How does a binder grip a surface on which positive and negative charges lie side by side? This site on the transcriptional regulator MraZ from Paracoccaceae mixes arginines and a lysine with aspartates, largely on strands and loops. A side chain attracted by one neighbour may be repelled by the next, and any charge that becomes buried must give up some of its water.

The target sequence is: MHFSGTITQRVDGKGRVSIPADFRAVLAEGDPAYDPDTKRLRMRVVYGDPSRKCLEIYTISAFDKILKRVATLPEGSDEREILELFLVSGSEVVEVDADGRTILAQRLRDHMGLPRDGGEAVCAGALDLFRMWTPEEFEAERQRKMAAVKARMAGGGNILKLLPPNPEG

The starting binder is a 119-residue nanobody: ELQLVESGGGLVQAGGSLTVSCAASGDISRYETVGWSRQAPGKERELVAEIDDDGYTFYADTVKGRFTISRDNAKNTLYLQMNSLKPEDTAMYYCAASSDWRIRDADHWGQGTQVTVSG

A model of the two together, with the target as the first chain:
Amino acid sequence: MHFSGTITQRVDGKGRVSIPADFRAVLAEGDPAYDPDTKRLRMRVVYGDPSRKCLEIYTISAFDKILKRVATLPEGSDEREILELFLVSGSEVVEVDADGRTILAQRLRDHMGLPRDGGEAVCAGALDLFRMWTPEEFEAERQRKMAAVKARMAGGGNILKLLPPNPEG
Amino acid sequence: ELQLVESGGGLVQAGGSLTVSCAASGDISRYETVGWSRQAPGKERELVAEIDDDGYTFYADTVKGRFTISRDNAKNTLYLQMNSLKPEDTAMYYCAASSDWRIRDADHWGQGTQVTVSG
Repeated sequence: MHFSGTITQRVDGKGRVSIPADFRAVLAEGDPAYDPDTKRLRMRVVYGDPSRKCLEIYTISAFDKILKRVATLPEGSDEREILELFLVSGSEVVEVDADGRTILAQRLRDHMGLPRDGGEAVCAGALDLFRMWTPEEFEAERQRKMAAVKARMAGGGNILKLLPPNPEG
Repeated sequence: ELQLVESGGGLVQAGGSLTVSCAASGDISRYETVGWSRQAPGKERELVAEIDDDGYTFYADTVKGRFTISRDNAKNTLYLQMNSLKPEDTAMYYCAASSDWRIRDADHWGQGTQVTVSG
């Protein structure tokens, strides 16, 4: 299964938020330790890239694949040290309870720019991860991508043309 | 220790309204979260609504927009106003008080009041 769709959730002043049910199904599929009797889930939340104004949230299995790829880089190389600092050290495992709720720690709320007394979080699926944005940052990202698409496609056309050609030949 | 006693359950027609109450033997304002869960026959207990010590509320998706939780700290009483009731709301309704941010594993539970929605 993949993360898809966009669902807006409320975050209260203590950081409590519900994870969308369809996203919880993907998290459960990607969690080797998931126990359907307890229905408790884990997710890997990345907050370490200061150029991203969203949280990037992976299944446990999807993030482990990324970690394995990072581990193939030479120890001490610039690329590996950058990924260790911003991706590995800049992430944490967050638990989601049986009611589908979690608490976003203050560090996570600060990273995405949530107001101190709470607000809305836009949960946007992106295949192996979903992103959590404030509505303002999500709309800004959408507008930037829309402008790029219009420039590439002369103001229209089927966006499926962005895919590489069918390799049938 | 803290005792919680629910009341106000009963039989109501679909589309109707009902208020259930939970009287506490002590000061409910000292608990992080208070709220309501329910259990239908043959189903697991599920969260209905919570209200915390700052007044923030949480509602299960199945009741959002139809149910309202409130508390009267002076009377040590928790309320659940249930509107637009459906047969699916038929359950035993339990009041809870918790030291944690959620009532799932609450410290104190009431004995429940039955709500039955017909039609």

Numbering runs sequentially along each chain and follows no antibody scheme. All structures and binding effects here are computed, not measured. Each variant is built from and compared with the best design so far, called the incumbent.

## Variant 1

Q: What does Trp101→Ile, in the binder's CDR3 loop, do?

A: It is predicted to impair binding. The binder's Trp101 lies against the target's Arg16, Arg101, Thr102 and Ile103, whereas the isoleucine variant has no reliable placement on the target. Isoleucine is also hydrophobic, but its small, branched shape probably cannot replace a broad, flat ring.

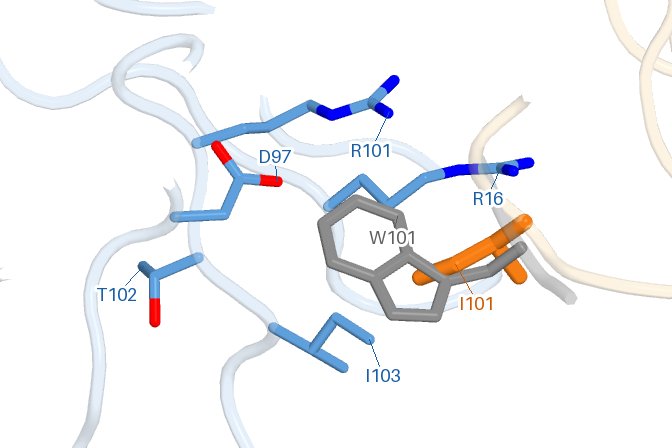
Trp101→Ile is shown with the old side chain in gray, the new one in orange, and target residues Arg16, Asp97, Arg101, Thr102 and Ile103 in blue. In every panel, a dashed line is a polar contact in that particular model; a bond that most other predictions lack is treated as absent in the text.

## Variant 2

Q: How does Glu32→Gln/Phe58→Trp, spanning CDR1 and CDR2, fare?

A: The pair is predicted to impair binding. In the incumbent, Glu32 forms a salt bridge with target Lys14, and Phe58 rests on target Arg101. Glutamine removes a charge and tryptophan adds bulk. Either could be responsible, and the new complex is too uncertain to supply contacts.

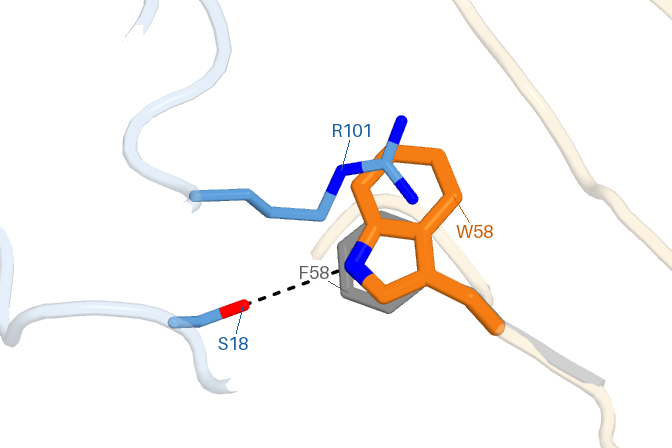
Phe58→Trp is shown beside target Ser18 and Arg101.

## Variant 3

Q: What follows from Glu50→Tyr in CDR2?

A: Binding is predicted to be impaired. The binder's Glu50 pairs with the positive charge of target Arg101, which a neutral, bulky tyrosine cannot do. No dependable arrangement emerges, so the lost salt bridge is only a likely explanation.

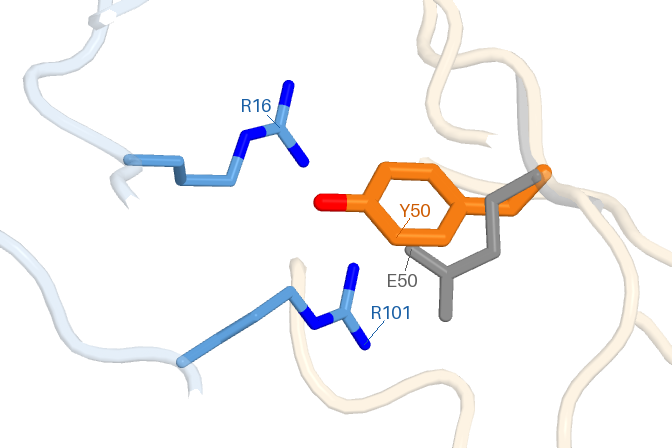
Glu50→Tyr is laid onto the earlier design's pose, with target Arg16 and Arg101.

## Variant 4

Q: What about Glu50→Asp/Arg102→Leu, in CDR2 and CDR3?

A: Together they are predicted to impair binding. The incumbent's Glu50 bridges to target Arg101, while its Arg102 bridges to target Asp97 despite the like charge of target Arg40 nearby. Aspartate keeps its charge but has less reach, and leucine has no charge at all. The variant's position is unresolved, and neither mutation can be singled out.

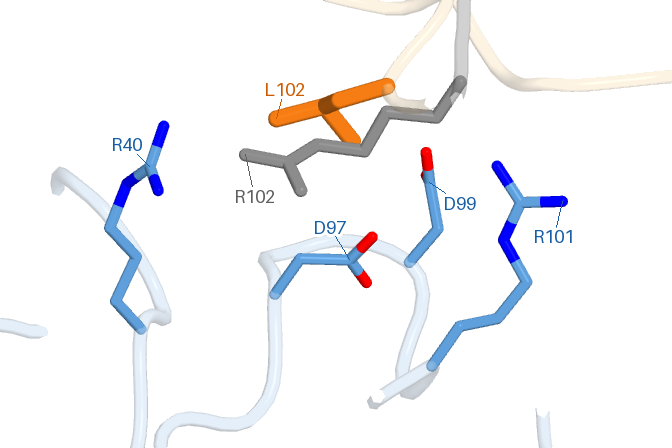
Arg102→Leu is shown among target Arg40, Asp97, Asp99 and Arg101.

## Variant 5

Q: What is the effect of Phe58→Asn in CDR2?

A: This mutation is predicted to impair binding. The phenylalanine ring lies on target Arg101, and with asparagine the binder cannot be placed with confidence. Aromatic rings often pack well against arginine, and a small polar amide probably offers too little surface.

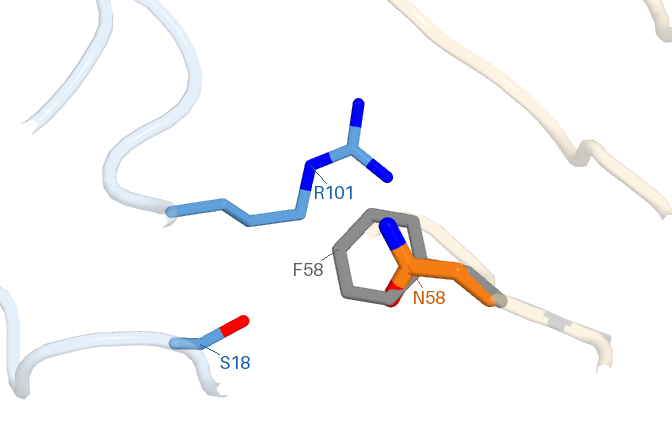
Phe58→Asn is overlaid on the earlier design's pose, near target Ser18 and Arg101.

## Variant 6

Q: How does the binder respond to Glu50→Gln/Trp101→Asp?

A: The prediction is impaired binding. Glutamine gives up the salt bridge to target Arg101, and aspartate removes the ring that covers target Arg16 and the strand from Arg101 to Ile103. An acid might seem suited to those arginines, but no trustworthy complex forms, and the two effects cannot be separated.

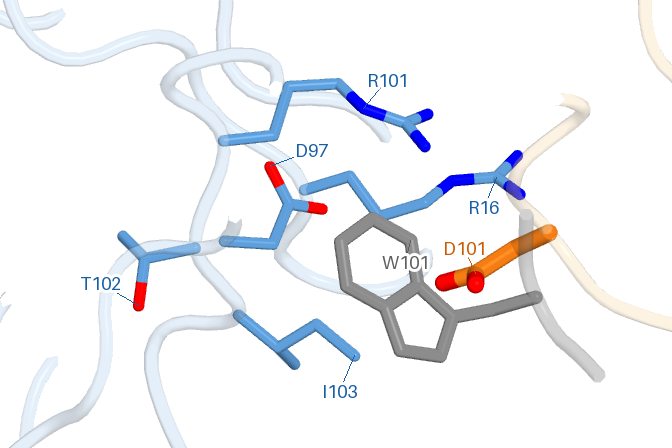
Trp101→Asp is shown with target Arg16, Asp97, Arg101, Thr102 and Ile103.

## Variant 7

Q: What happens with Asp52→Gln in CDR2?

A: Glutamine is predicted to impair binding. The binder's Asp52 forms salt bridges with target Lys14 and Arg16 and also leans on that arginine. Its replacement is neutral and longer, and leaves the docking uncertain. This variant alone cannot tell us whether charge or size matters more.

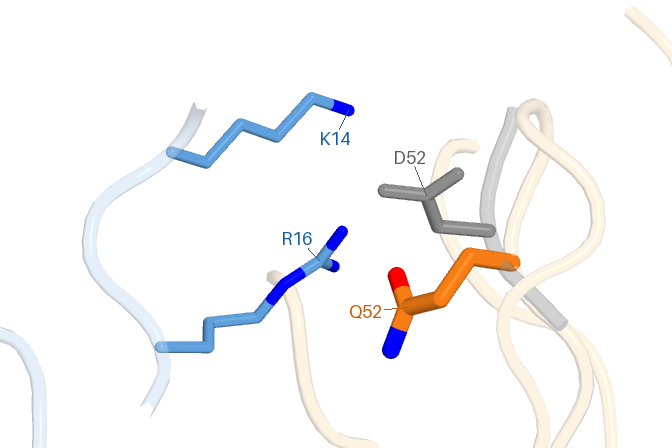
Asp52→Gln is shown next to target Lys14 and Arg16.

## Variant 8

Q: Where does Trp101→Tyr lead?

A: It is predicted to impair binding. Tryptophan's packing across target Arg16, Arg101, Thr102 and Ile103 gives way to a poorly defined complex. Tyrosine is aromatic too, which suggests that the size or shape of tryptophan's fused rings matters. The starting design remains the incumbent.

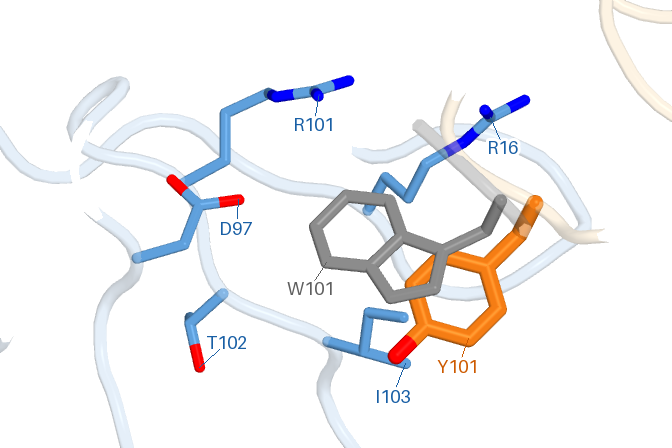
Trp101→Tyr is shown against target Arg16, Asp97, Arg101, Thr102 and Ile103.

## Variant 9

Q: What comes of Asp52→Ala/Thr57→Glu, both in CDR2?

A: The pair is predicted to improve binding, and both mutations enter the incumbent. Ala52 only grazes target Arg16, giving up the aspartate's salt bridges, and binder position 57 has no lasting target contact before or after. The binder's Asp54 also loses its bridge to target Lys14 and comes near the like charge of target Asp12.

These contacts do not explain the gain. Perhaps a small neutral residue relieves crowding in an acidic loop, while the longer glutamine does not fit, but this variant cannot divide the credit between its mutations.

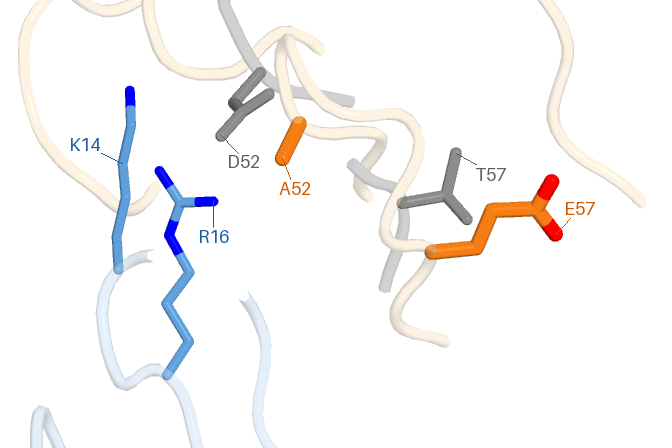
Asp52→Ala/Thr57→Glu is shown with target Lys14 and Arg16.

## Variant 10

Q: How does Ala52→Val/Arg102→Lys compare with the incumbent?

A: It is predicted to impair binding greatly. Beforehand, Ala52 brushes target Arg16, and the binder's Arg102 both packs and pairs with target Asp97. Afterwards, no contacts can be trusted. Valine may be too bulky, or lysine may miss the broad hydrogen-bonding geometry that arginine offers a carboxylate.

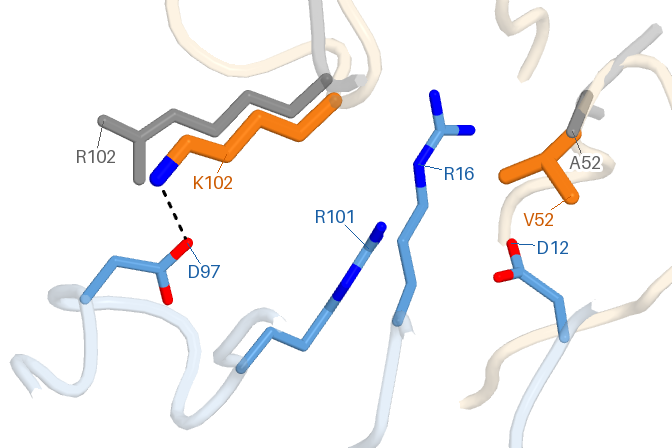
Ala52→Val/Arg102→Lys is shown with target Asp12, Arg16, Asp97 and Arg101.

## Variant 11

Q: What does the reversal Ala52→Asp do, with the binder's Glu57 left in place?

A: Restoring aspartate is predicted to impair binding. Alanine's light touch is replaced by salt bridges to target Lys14 and Arg16, plus packing on Arg16. However, Asp52 now sits close to target Asp12, while the binder's Asp54 no longer does.

This comparison isolates alanine as the favored residue in this background. Repulsion and the cost of stripping water from an acid may outweigh its salt bridges.

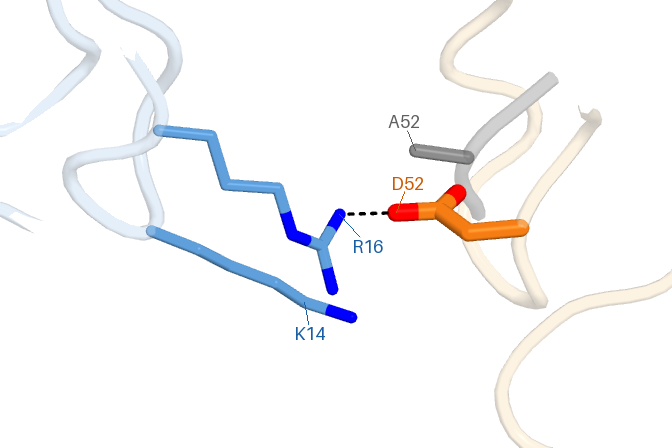
Ala52→Asp is shown beside target Lys14 and Arg16.

## Variant 12

Q: What does Phe58→Asn do now that the binder carries Ala52 and Glu57?

A: Binding is predicted to be severely impaired. The ring's contact with target Arg101 is removed, and again no credible placement is found. Seeing this in two backgrounds strengthens the inference that the ring supplies useful packing.

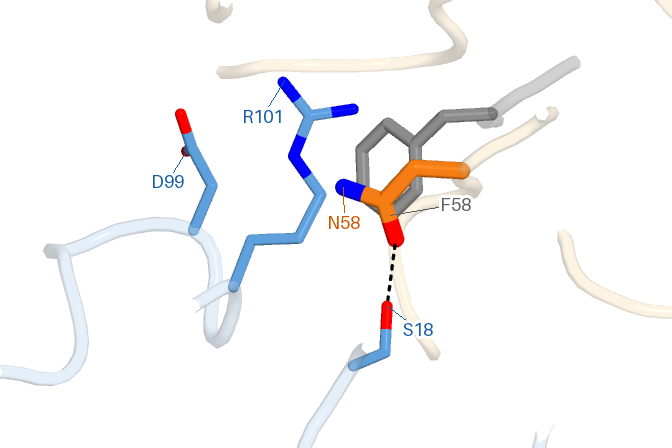
Phe58→Asn is shown with target Ser18, Asp99 and Arg101.

## Variant 13

Q: How does Trp101→Phe fare?

A: Phenylalanine is predicted to impair binding sharply. In this incumbent, Trp101 packs against target Arg16, Arg101, Thr102 and Ile103, and also makes a backbone hydrogen bond to Arg16. The variant has no well-defined fit. As with tyrosine, a single ring seems unable to stand in for the larger indole.

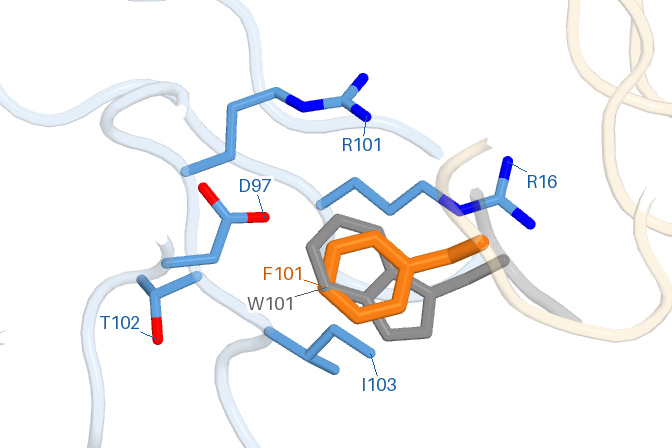
Trp101→Phe is shown among target Arg16, Asp97, Arg101, Thr102 and Ile103.

## Variant 14

Q: What results from the charge reversal Arg104→Glu in CDR3?

A: It is predicted to improve binding greatly, and Glu104 joins Ala52 and Glu57 in the incumbent. Arg104 has no persistent target contact, whereas glutamate forms a salt bridge with target Arg101, although it also lies near target Asp99. The attraction plausibly outweighs that repulsion.

Elsewhere, the binder's Glu50 gains packing on target Arg101, its Asp54 settles against target Asp12, and its Tyr56 hydrogen-bonds to the backbone of target Ser18. Its Trp101 loses contact with target Arg16. Some of the benefit may therefore come from a wider adjustment of the interface.

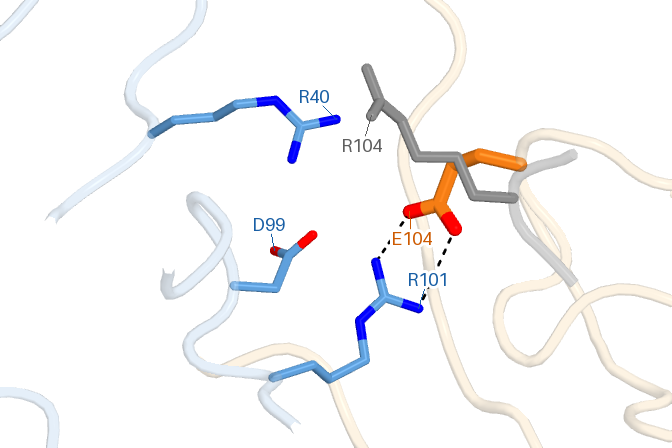
Arg104→Glu is shown with target Arg40, Asp99 and Arg101.

## Variant 15

Q: What is the outcome of Glu32→Asp/Trp101→Tyr?

A: The combination is predicted to impair binding heavily. The incumbent's Glu32 bridges to target Lys14 and Arg16, and its Trp101 covers target Arg101, Thr102 and Ile103. Both replacements are smaller, and the resulting complex is unreliable. Tyrosine is already unfavorable alone in variant 8, so we learn little about the shorter acid.

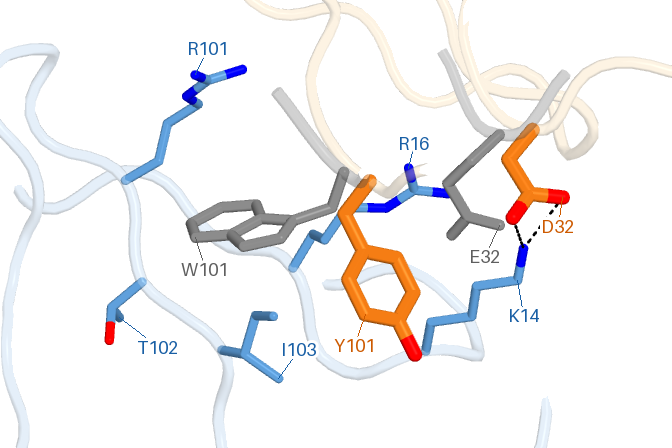
Glu32→Asp/Trp101→Tyr is shown with target Lys14, Arg16, Arg101, Thr102 and Ile103.

## Variant 16

Q: What does Glu104→Tyr change?

A: A large impairment of binding is predicted. Tyrosine packs against and hydrogen-bonds to target Asp97 and Asp99, and the binder's Trp101 regains target Arg16. But the bridge from position 104 to target Arg101 disappears, as do the contacts that the binder's Glu50, Asp54 and Tyr56 gain in variant 14. A negative charge here appears to be worth more than tyrosine's new contacts.

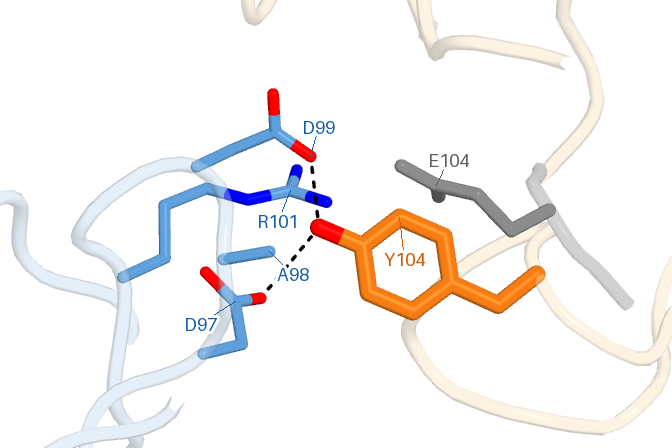
Glu104→Tyr is shown near target Asp97, Ala98, Asp99 and Arg101.

## Variant 17

Q: How does Glu50→Ser/Phe58→Arg turn out?

A: These mutations are predicted to impair binding strongly. The binder's Glu50 packs and pairs with target Arg101, and its Phe58 touches target Ser18, Asp99 and Arg101. The variant cannot be positioned reliably. Removing an acid and swapping a ring for a positive charge probably makes a poor setting for that arginine, though each mutation's share is unknown.

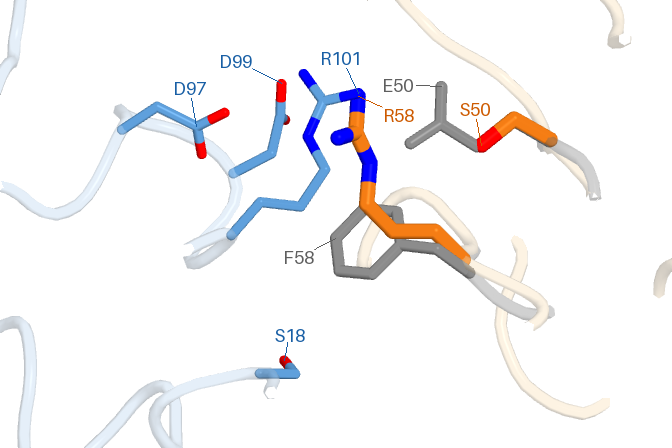
Glu50→Ser/Phe58→Arg is laid onto the earlier design's pose, with target Ser18, Asp97, Asp99 and Arg101.

## What the target wants

The best design overall is variant 14, which carries Asp52→Ala/Thr57→Glu/Arg104→Glu. It is predicted to bind far better than the starting design, and its modelled interface is moderately confident.

Its sequence is: ELQLVESGGGLVQAGGSLTVSCAASGDISRYETVGWSRQAPGKERELVAEIADDGYEFYADTVKGRFTISRDNAKNTLYLQMNSLKPEDTAMYYCAASSDWRIEDADHWGQGTQVTVSG

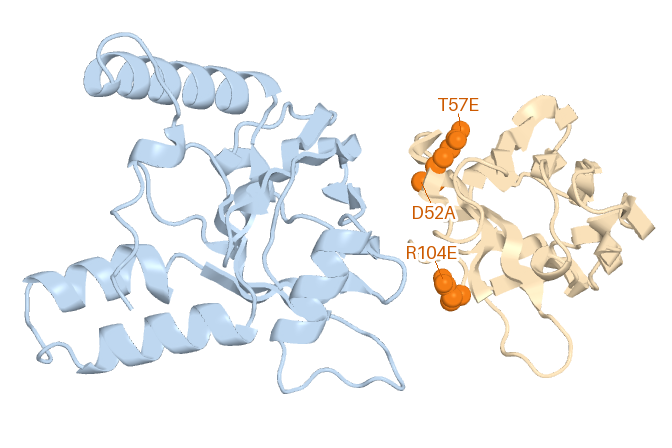
The whole final complex is shown with the target in pale blue, the binder in pale orange, and the side chains that differ from the start as orange spheres.

The predictions favor a binder that surrounds target Arg101 with acids and aromatic rings. On the binder, Glu50 and Glu104 supply the salt bridges, while Phe58 and Trp101 supply packing, with the tryptophan extending over target Thr102 and Ile103.

At target Lys14 and Arg16, the favored design presents the acids Glu32, Asp53 and Asp54, but a small neutral alanine at position 52. Its Tyr56 hydrogen-bonds to the backbone of target Arg10 and Ser18, and its Arg102 pairs with target Asp97. From the framework, Leu47 rests on target Asp99 and Asp61 pairs with target Arg24. Of these binder positions, only 52 is tested alone, and the contribution of Glu57 is likewise unknown.

The predictions argue against shrinking the binder's Trp101, even to another aromatic, trading Phe58 for a small polar residue, replacing Glu50 or Glu104 with tyrosine, or leaving arginine at position 104. They also disfavor aspartate or glutamine at position 52. On this mixed surface, an acid has to be judged by its like-charged neighbours and the room available, as well as by the salt bridges it can form.